Engineer: The target is a putative ModE-family transcriptional regulator from Bacteroidia, with this sequence: MKNPSFNMAAELSFYREGEIFLSNLQIRLMKQVILDGSIHAAAKNLKMSYQHAWHLLDKVNRLSPLPVVIRQKGGRDGGGCVVSNYGLKLIRTFEAKEIALKEFLANNKADFDTCFF

The starting design is a 67-residue minibinder: DDDDDDFDAAVVTLYIYFGGEVIKVIPPIDNDDDDDDASIIVQAPNAALRRKALKIAVSLYKYFKNN

Modelled complex:
């Protein structure tokens, strides 16, 4: 049995224009907006400031060829936010790569562990 | 590749935790020459750990590139 202190983590990031466009944090925030219908509620549930959440989503929109998060006007609840179809595609693309990456690390952990022992 | 329009690059940063040490592997950003292991930067406490981590990184980035 090996020393349990060997662990690995991988962080996936998508870049556009030389900047981080999407990471796990932005994906979690977008998914929370889908659940909550507002940036303010999503930020609260993820325990981040509204300003931080707004900045992250604003940057995603600015770096995207299409809107990712869209404010909605009118309706019975007086507006809110939705994630566009393009935003949903980005979530699916990101999560598929993240899952494959996690599976690769898990499948090869024993071999990688021997590299350190 | 149906993902090419979604981003300019997909980058994987690898963290290895070994014996209380943290080893950060910084992926190639874009060297344009397909020189895989020459571009990988490993921030490790010593050269022995750096070399071990590099072997893991080469495997991971080759897999990820070929996905």
């Amino acid at each position: 049995m090996k020393n349990p202190s060997f662990n690995m983590a991988a962080e996936l990031s998508f870049y556009r224009e030389g900047e981080i466009f999407l990471s796990n944090l932005q994906i979690r925030l977008m998914k929370q907006v889908i659940l909550d219908g507002s940036i303010h509620a999503a930020a609260k549930n993820l325990k981040m400031s509204y300003q931080h959440a707004w900045h992250l989503l604003d940057k995603v929109n600015r770096l995207s060829p299409l809107p990712v998060v869209i404010r909605q006007k009118g309706g019975r609840d007086g507006g809110g936010c939705v994630v566009s179809n393009y935003g949903l595609k980005l979530i699916r693309t990101f999560e598929a790569k993240e899952i494959a990456l996690k599976e690769f690390l898990a499948n090869n952990k024993a071999d990688f562990d021997t590299c350190f022992f | 590749d149906d993902d090419d329009d979604d981003f300019d690059a997909a980058v994987v940063t690898l963290y290895i935790y070994f014996g209380g040490e943290v080893i950060k592997v910084i992926p190639p950003i874009d060297n344009d020459d397909d020189d895989d292991d020459a571009s990988i930067i490993v921030q490790a406490p010593n050269a022995a750990l750096r070399r071990k981590a590099l072997k893991i990184a080469v495997s991971l980035y080759k897999y990820f590139k070929n996905n």

How does it sit?

Analyst: Every structure and outcome here is computed, with no binding measurements involved. The binder's first strand, D8 to F18, pairs with a target strand through backbone hydrogen bonds. Its helix lies against target L101, F104, F112 and F116, and its acidic opening loop reaches target R16, K89 and K97.

Engineer: What's the verdict on V12I, Q43E and K52I? Binder V12 touches target L101, Q43 has no lasting contact, and K52 lies against target C115 and F116.

Analyst: Neutral. Predicted binding is about the same, so the start remains the baseline. Both isoleucines keep the old partners and E43 stays off the interface, while binder I16 and I23 lose target F116. The new side chains seem to fit without adding much.

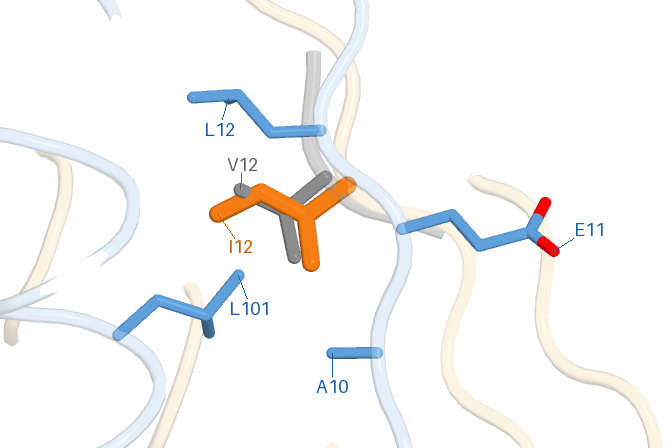
V12I is shown near target L12 and L101, with the old side chain gray, the new one orange and target residues blue. Here and below, any dashes link polar atoms that lie close in one sampled model; a bond that most other predictions lack is treated as absent in the text.

Engineer: Does A9R with F18M improve on the baseline? Binder A9 pairs with the backbone of target Y15, and F18 touches target F6, F116 and F117.

Analyst: No, predicted binding declines. R9 keeps the backbone bond, but M18 reaches only target F6, and binder I16, I23 and L49 lose target F116. Removing a ring may loosen this aromatic cluster, though the arginine could also contribute.

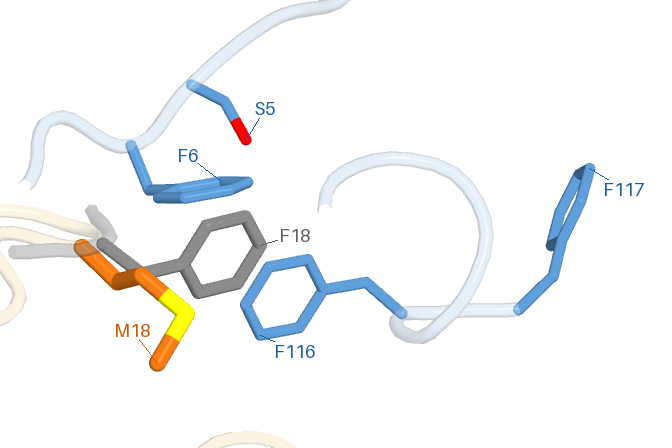
F18M is shown with target F6, F116 and F117.

Engineer: Tag A9R, A10K and L49E as better, worse or tie. Binder A9 pairs with target Y15, binder A10 touches target F14, and L49 meets target F116.

Analyst: Far worse in the prediction, with no reliable placement of the binder and so no contacts to read. Putting charges against two phenylalanines is a plausible cause, but the edits can't be separated.

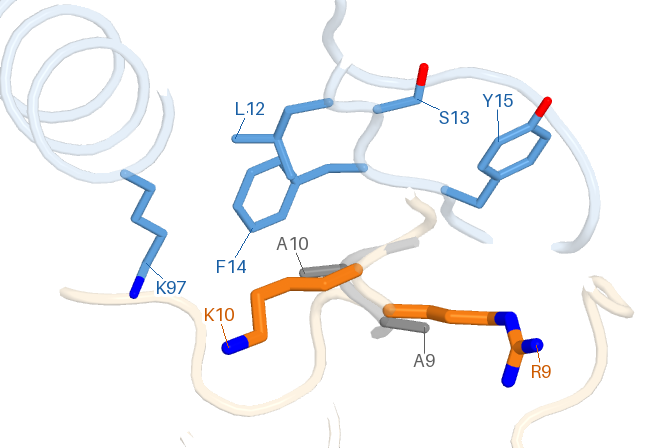
A9R and A10K are shown with target F14, Y15 and K97.

Engineer: What's the verdict on F7W and Y15F? Loop residue F7 touches target F14 and K97. Binder Y15 pairs with target A9 and rests against target E11.

Analyst: Neutral, with computed binding essentially unchanged. W7 keeps both partners and adds target T93, while F15 preserves the tyrosine's contacts. That hydroxyl appears dispensable.

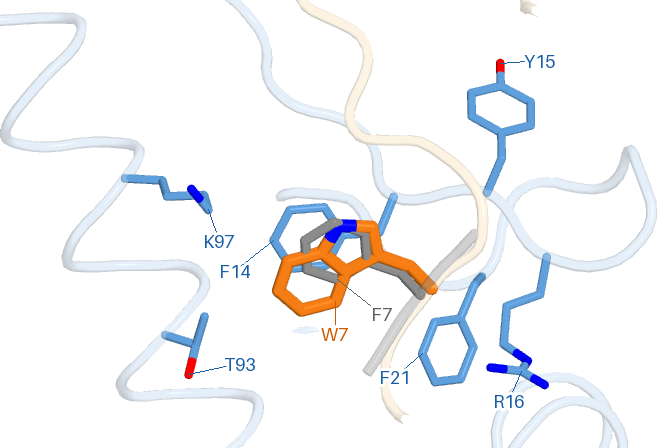
F7W is shown with target F14, T93 and K97.

Engineer: Do V11Y, K52M and I56W improve binding? V11 pairs with target S13 and touches target Y15. On the helix, K52 meets target C115 and F116, and I56 meets target F6, F112 and F116.

Analyst: No, predicted binding falls sharply, and no dependable arrangement of the complex emerges. Either large ring might crowd the interface, but there are no contacts to confirm that.

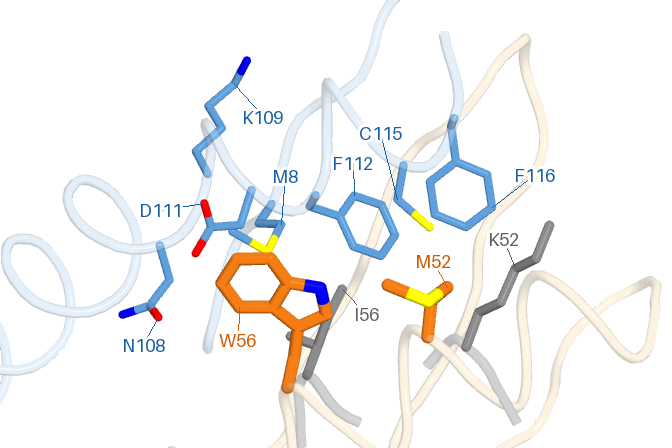
I56W and K52M are shown with target M8, F112, C115 and F116.

Engineer: Better, worse or tie for D3N, A53S and I56L? D3 has no stable partner, A53 grazes target F116, and I56 sits among target F6, F112 and F116.

Analyst: A predicted tie. N3 brushes target T93, S53 still grazes target F116, and L56 touches target M8 and F112. Leucine probably preserves enough of isoleucine's size and hydrophobicity despite changing partners.

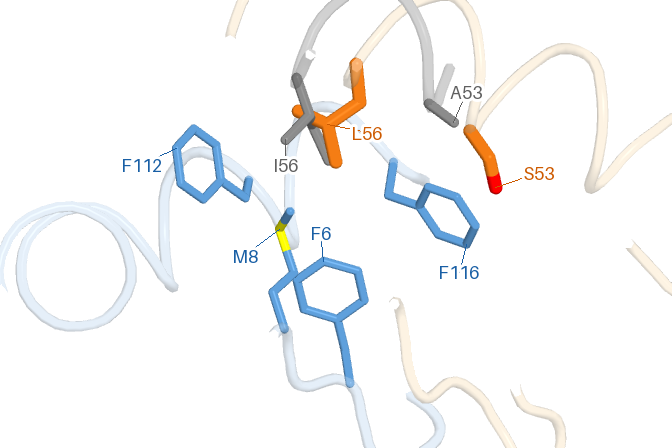
I56L and A53S are shown with target F6, M8, F112 and F116.

Engineer: What's the verdict on T13I with K52I? Strand residue T13 pairs with target E11, and K52 rests on target C115 and F116.

Analyst: Favourable: predicted binding improves, and both edits enter the baseline. The isoleucines keep those contacts, while binder I16 and I23 lose target F116, so contacts don't explain the gain. K52I appeared earlier in a tie, which hints at T13I, perhaps through isoleucine's preference for strands, but neither edit is isolated.

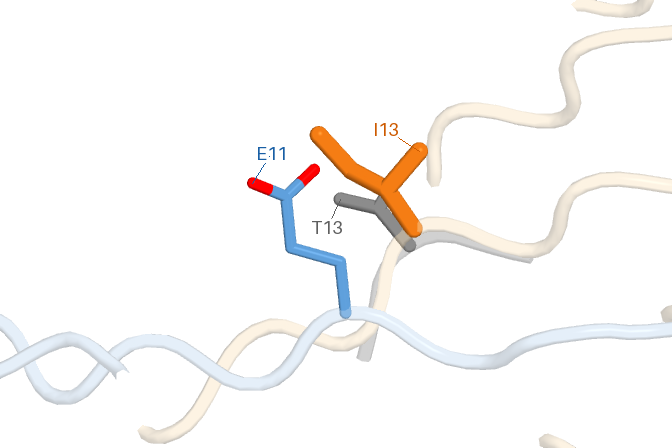
T13I is shown with target E11.

Engineer: Do D5V, F7I and F64M improve on this baseline? D5 makes a backbone hydrogen bond to target R16, F7 touches target F14 and K97, and helix residue F64 touches target L12, K97 and L101.

Analyst: Yes, modelled binding improves, and all three are carried forward. V5 lies against target K89, L90 and T93, I7 against target F14 and F21, and M64 against target L101. Binder D6 switches its salt bridge from target K89 to R16. The loop may gain a better hydrophobic seat, though the credit belongs to the set.

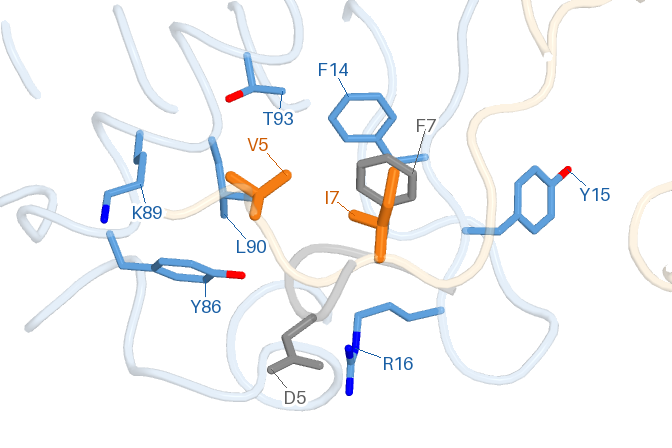
F7I and D5V are shown with target F14, K89, L90 and T93.

Engineer: How would you tag D8W, A9I and Y63L? Binder D8 and A9 pair with target Y15, and D8 also touches target R16 and bonds to the backbone of target E17. Y63 rests on target F104.

Analyst: Worse, as predicted binding goes. I9 and L63 keep their contacts, but W8 trades the aspartate's bonds for target F14, F21 and K97, and binder V5 loses its seat. The added packing probably doesn't repay the disrupted start of the strand.

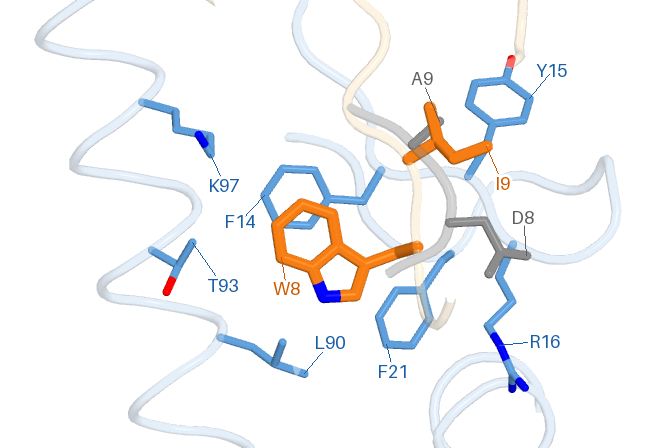
D8W and A9I are shown with target F14, Y15, F21 and K97.

Engineer: What's the verdict on I7R, M64W and N67Q? I7 touches target F14 and F21, M64 touches target L101, and terminal N67 grazes target K97.

Analyst: Unfavourable, with weaker predicted binding. W64 keeps target L101, but R7 and Q67 find no lasting partner. Binder V5 also comes away, although D8 gains a salt bridge to target R16. A charge at position 7 likely costs the loop a hydrophobic anchor.

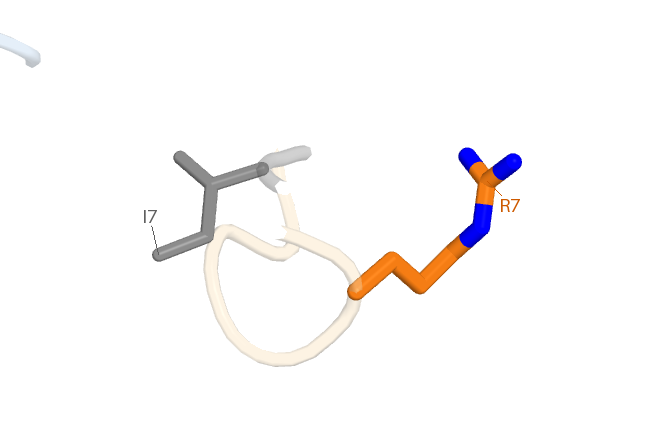
I7R is shown with the old binder laid onto the new pose and no target residue near enough to draw.

Engineer: Does K55Q with S59M improve binding? These helix residues touch target C115 and F112, respectively.

Analyst: No, computed binding is on a par. Q55 leaves the interface, M59 keeps target F112, and binder Y63 gains a hydrogen bond to the backbone of target A100. The lysine's contact seems minor, or its loss is offset.

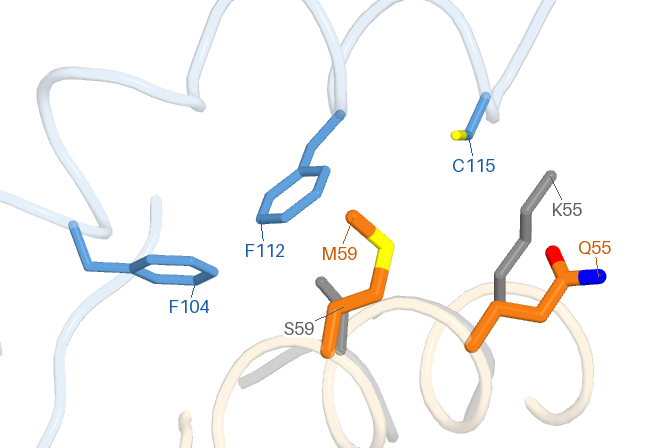
S59M and K55Q are shown with target F104, F112 and C115.

Engineer: Better, worse or tie for V12H, K55M and I56W? V12 touches target L101, K55 touches target C115, and I56 meets target F6 and F112.

Analyst: Predicted to be far worse. H12 now pairs with target E11 and reaches target Y15 and I20, suggesting a shifted strand. M55 has no stable contact, and W56 meets target M8, F104, N108 and F112. Both variants containing I56W fare badly, so its bulk is suspect, but a polar histidine at a hydrophobic position could matter as much.

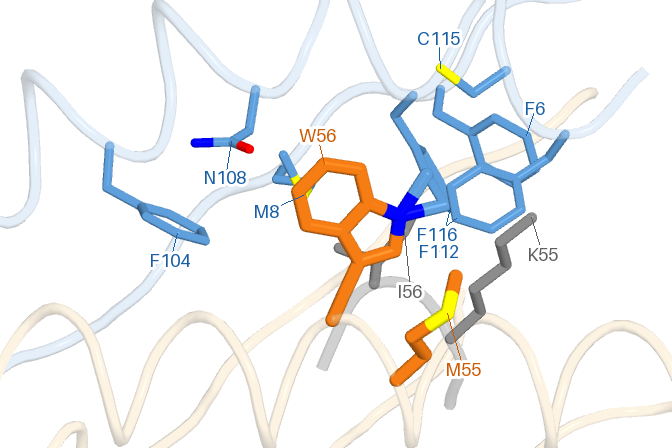
I56W and K55M are shown with target M8, F104, N108 and F112.

Engineer: What's the verdict on K55Y and M64L? K55 lies against target C115, and M64 against target L101.

Analyst: Neutral. Expected binding hardly moves. Both contacts persist, and Y55 adds target F112. Leucine seems an adequate substitute for methionine, and the added ring brings no evident benefit.

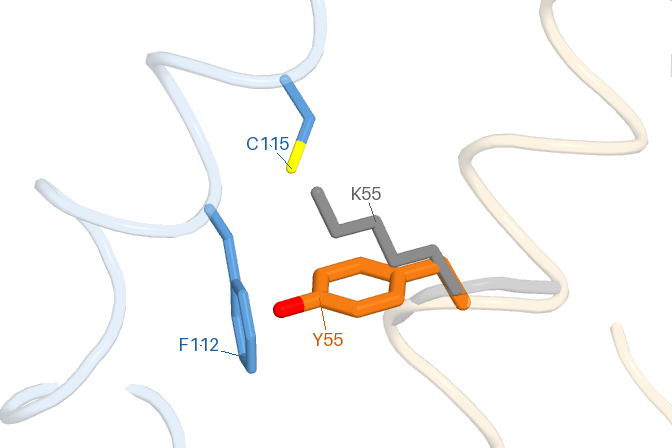
K55Y is shown with target F112 and C115.

Engineer: Does S59G with Y63F beat the baseline? S59 touches target F112, and Y63 touches target F104.

Analyst: No, predicted binding declines. G59 loses target F112 and only skims target F104, while F63 touches target A100 and F104. Glycine removes a side chain and tends to destabilise helices, which may explain it, though the lost tyrosine hydroxyl isn't ruled out.

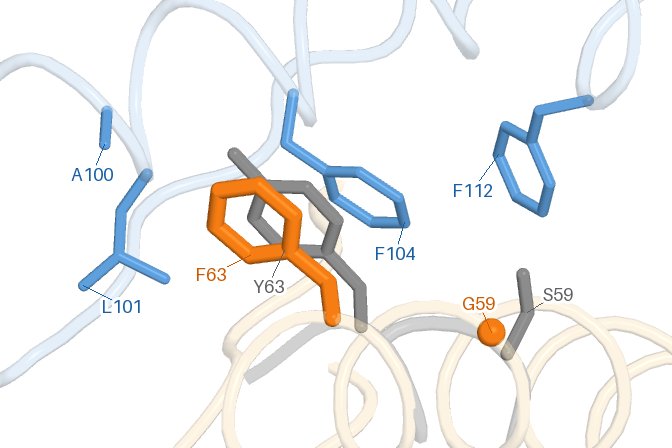
Y63F and S59G are shown with target A100, F104 and F112.

Engineer: Tag the I7W, D8F and L60F variant. I7 touches target F14 and F21, D8 bonds to target Y15 and E17, and L60 sits among target L101, F104 and L105.

Analyst: Worse, by the prediction. W7 moves toward target P65 and Y86, F8 touches only target F14, and F60 meets target M8, L105 and F112. Binder D6 loses its bonds to target R16. Tryptophan at 7 was tolerated in the starting loop, whereas both variants replacing D8 decline, so the lost polar network is a reasonable suspect.

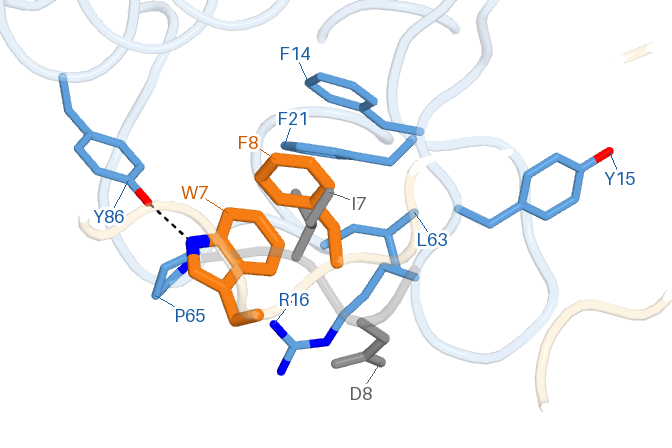
I7W and D8F are shown with target F14, R16, P65 and Y86.

Engineer: What's the verdict on V11I, I16L and Y63L? V11 pairs with target S13 and touches target Y15, I16 meets target F6, and Y63 meets target F104.

Analyst: Neutral, with similar modelled binding. I11 and L63 keep their partners, while L16 shifts to target M8. These hydrophobic replacements appear to fit, which also makes Y63L a less likely cause of its earlier variant's decline.

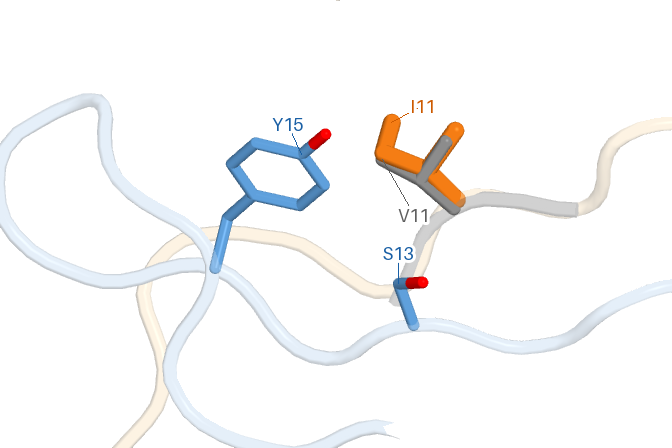
V11I is shown with target S13 and Y15.

Engineer: Do D6S, A10L and I29M improve binding? D6 has a salt bridge to target R16, backbone bonds to target R16 and Y86, and contact with target P65. Binder A10 touches target F14 and K97, and loop residue I29 touches target Y15.

Analyst: No, predicted binding stays level. S6 keeps the backbone bonds and replaces the salt bridge with a hydrogen bond, L10 adds target L12, and M29 keeps its partner. Serine may cover enough of aspartate's role.

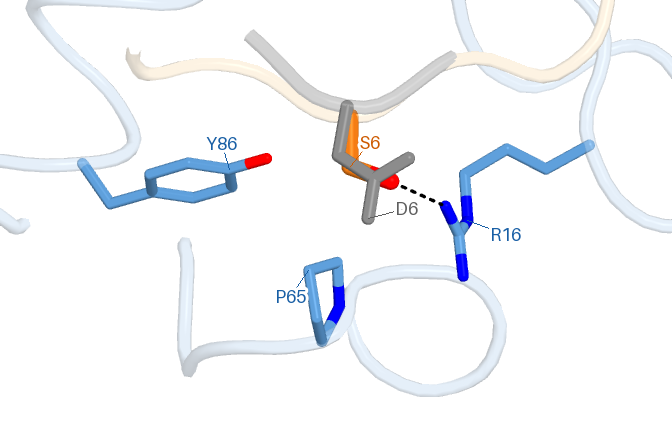
D6S is shown with target R16, P65 and Y86.

Engineer: Better, worse or tie for A10I, G19A and N46K? Binder A10 touches target F14 and K97, G19 pairs with target S5 just past the strand, and N46 has no lasting contact.

Analyst: Worse in computed binding. I10 and A19 keep those contacts, K46 stays free, and binder I29 loses target Y15. The contacts offer little explanation. The loop might need glycine's flexibility, or isoleucine's branching might fit position 10 less well than leucine's.

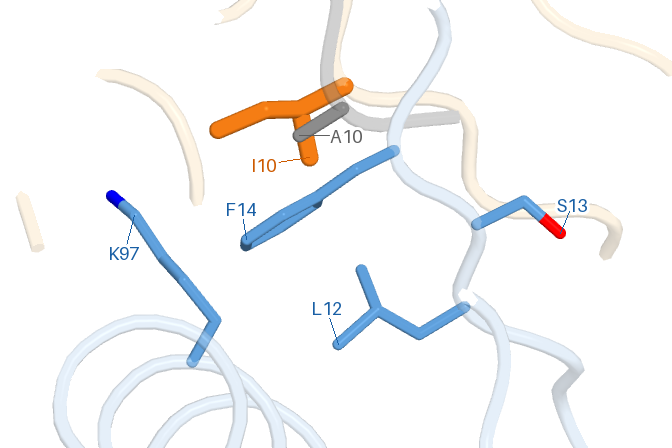
A10I is shown with target L12, F14 and K97.

Engineer: Which design comes out best overall?

Analyst: The one carrying D5V, F7I, T13I, K52I and F64M, with a confidently modelled interface and better predicted binding than the start: DDDDVDIDAAVVILYIYFGGEVIKVIPPIDNDDDDDDASIIVQAPNAALRRIALKIAVSLYKYMKNN

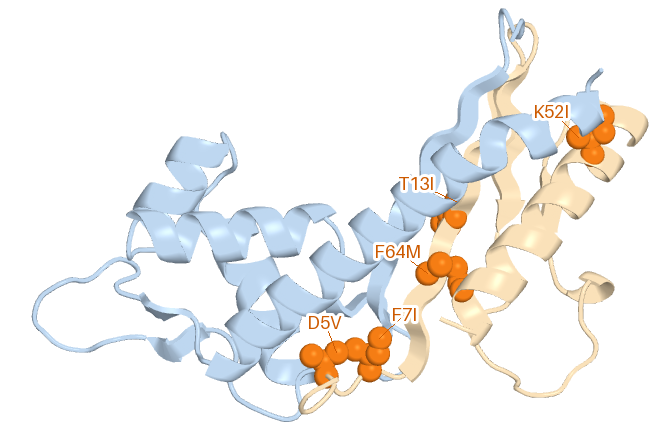
The final complex is shown with the target pale blue, the binder pale orange and side chains that differ from the start as orange spheres.

Engineer: What does this target want from a binder?

Analyst: The predictions favour a strand, binder positions 8 to 18, paired along target N7 to Y15, with hydrophobic side chains at 10, 12, 14 and 16 and an aromatic ring at 18. Ahead of it, they favour valine at 5 and isoleucine at 7, a hydrogen-bonding partner for target R16 at 6, and aspartate at 8. On the helix, medium-sized hydrophobic residues at 49, 52, 56, 60 and 64 cover the target's face from L101 to F116, with tyrosine or leucine at 63 and latitude at 55.

Because the edits come in groups, the cautions are inferences. The predictions argue against charges at binder positions 7, 9, 10 and 49, rings at 8, histidine at 12, tryptophan at 56 and glycine at 59. They favour side chains that fit while leaving the strand pairing and loop contacts intact.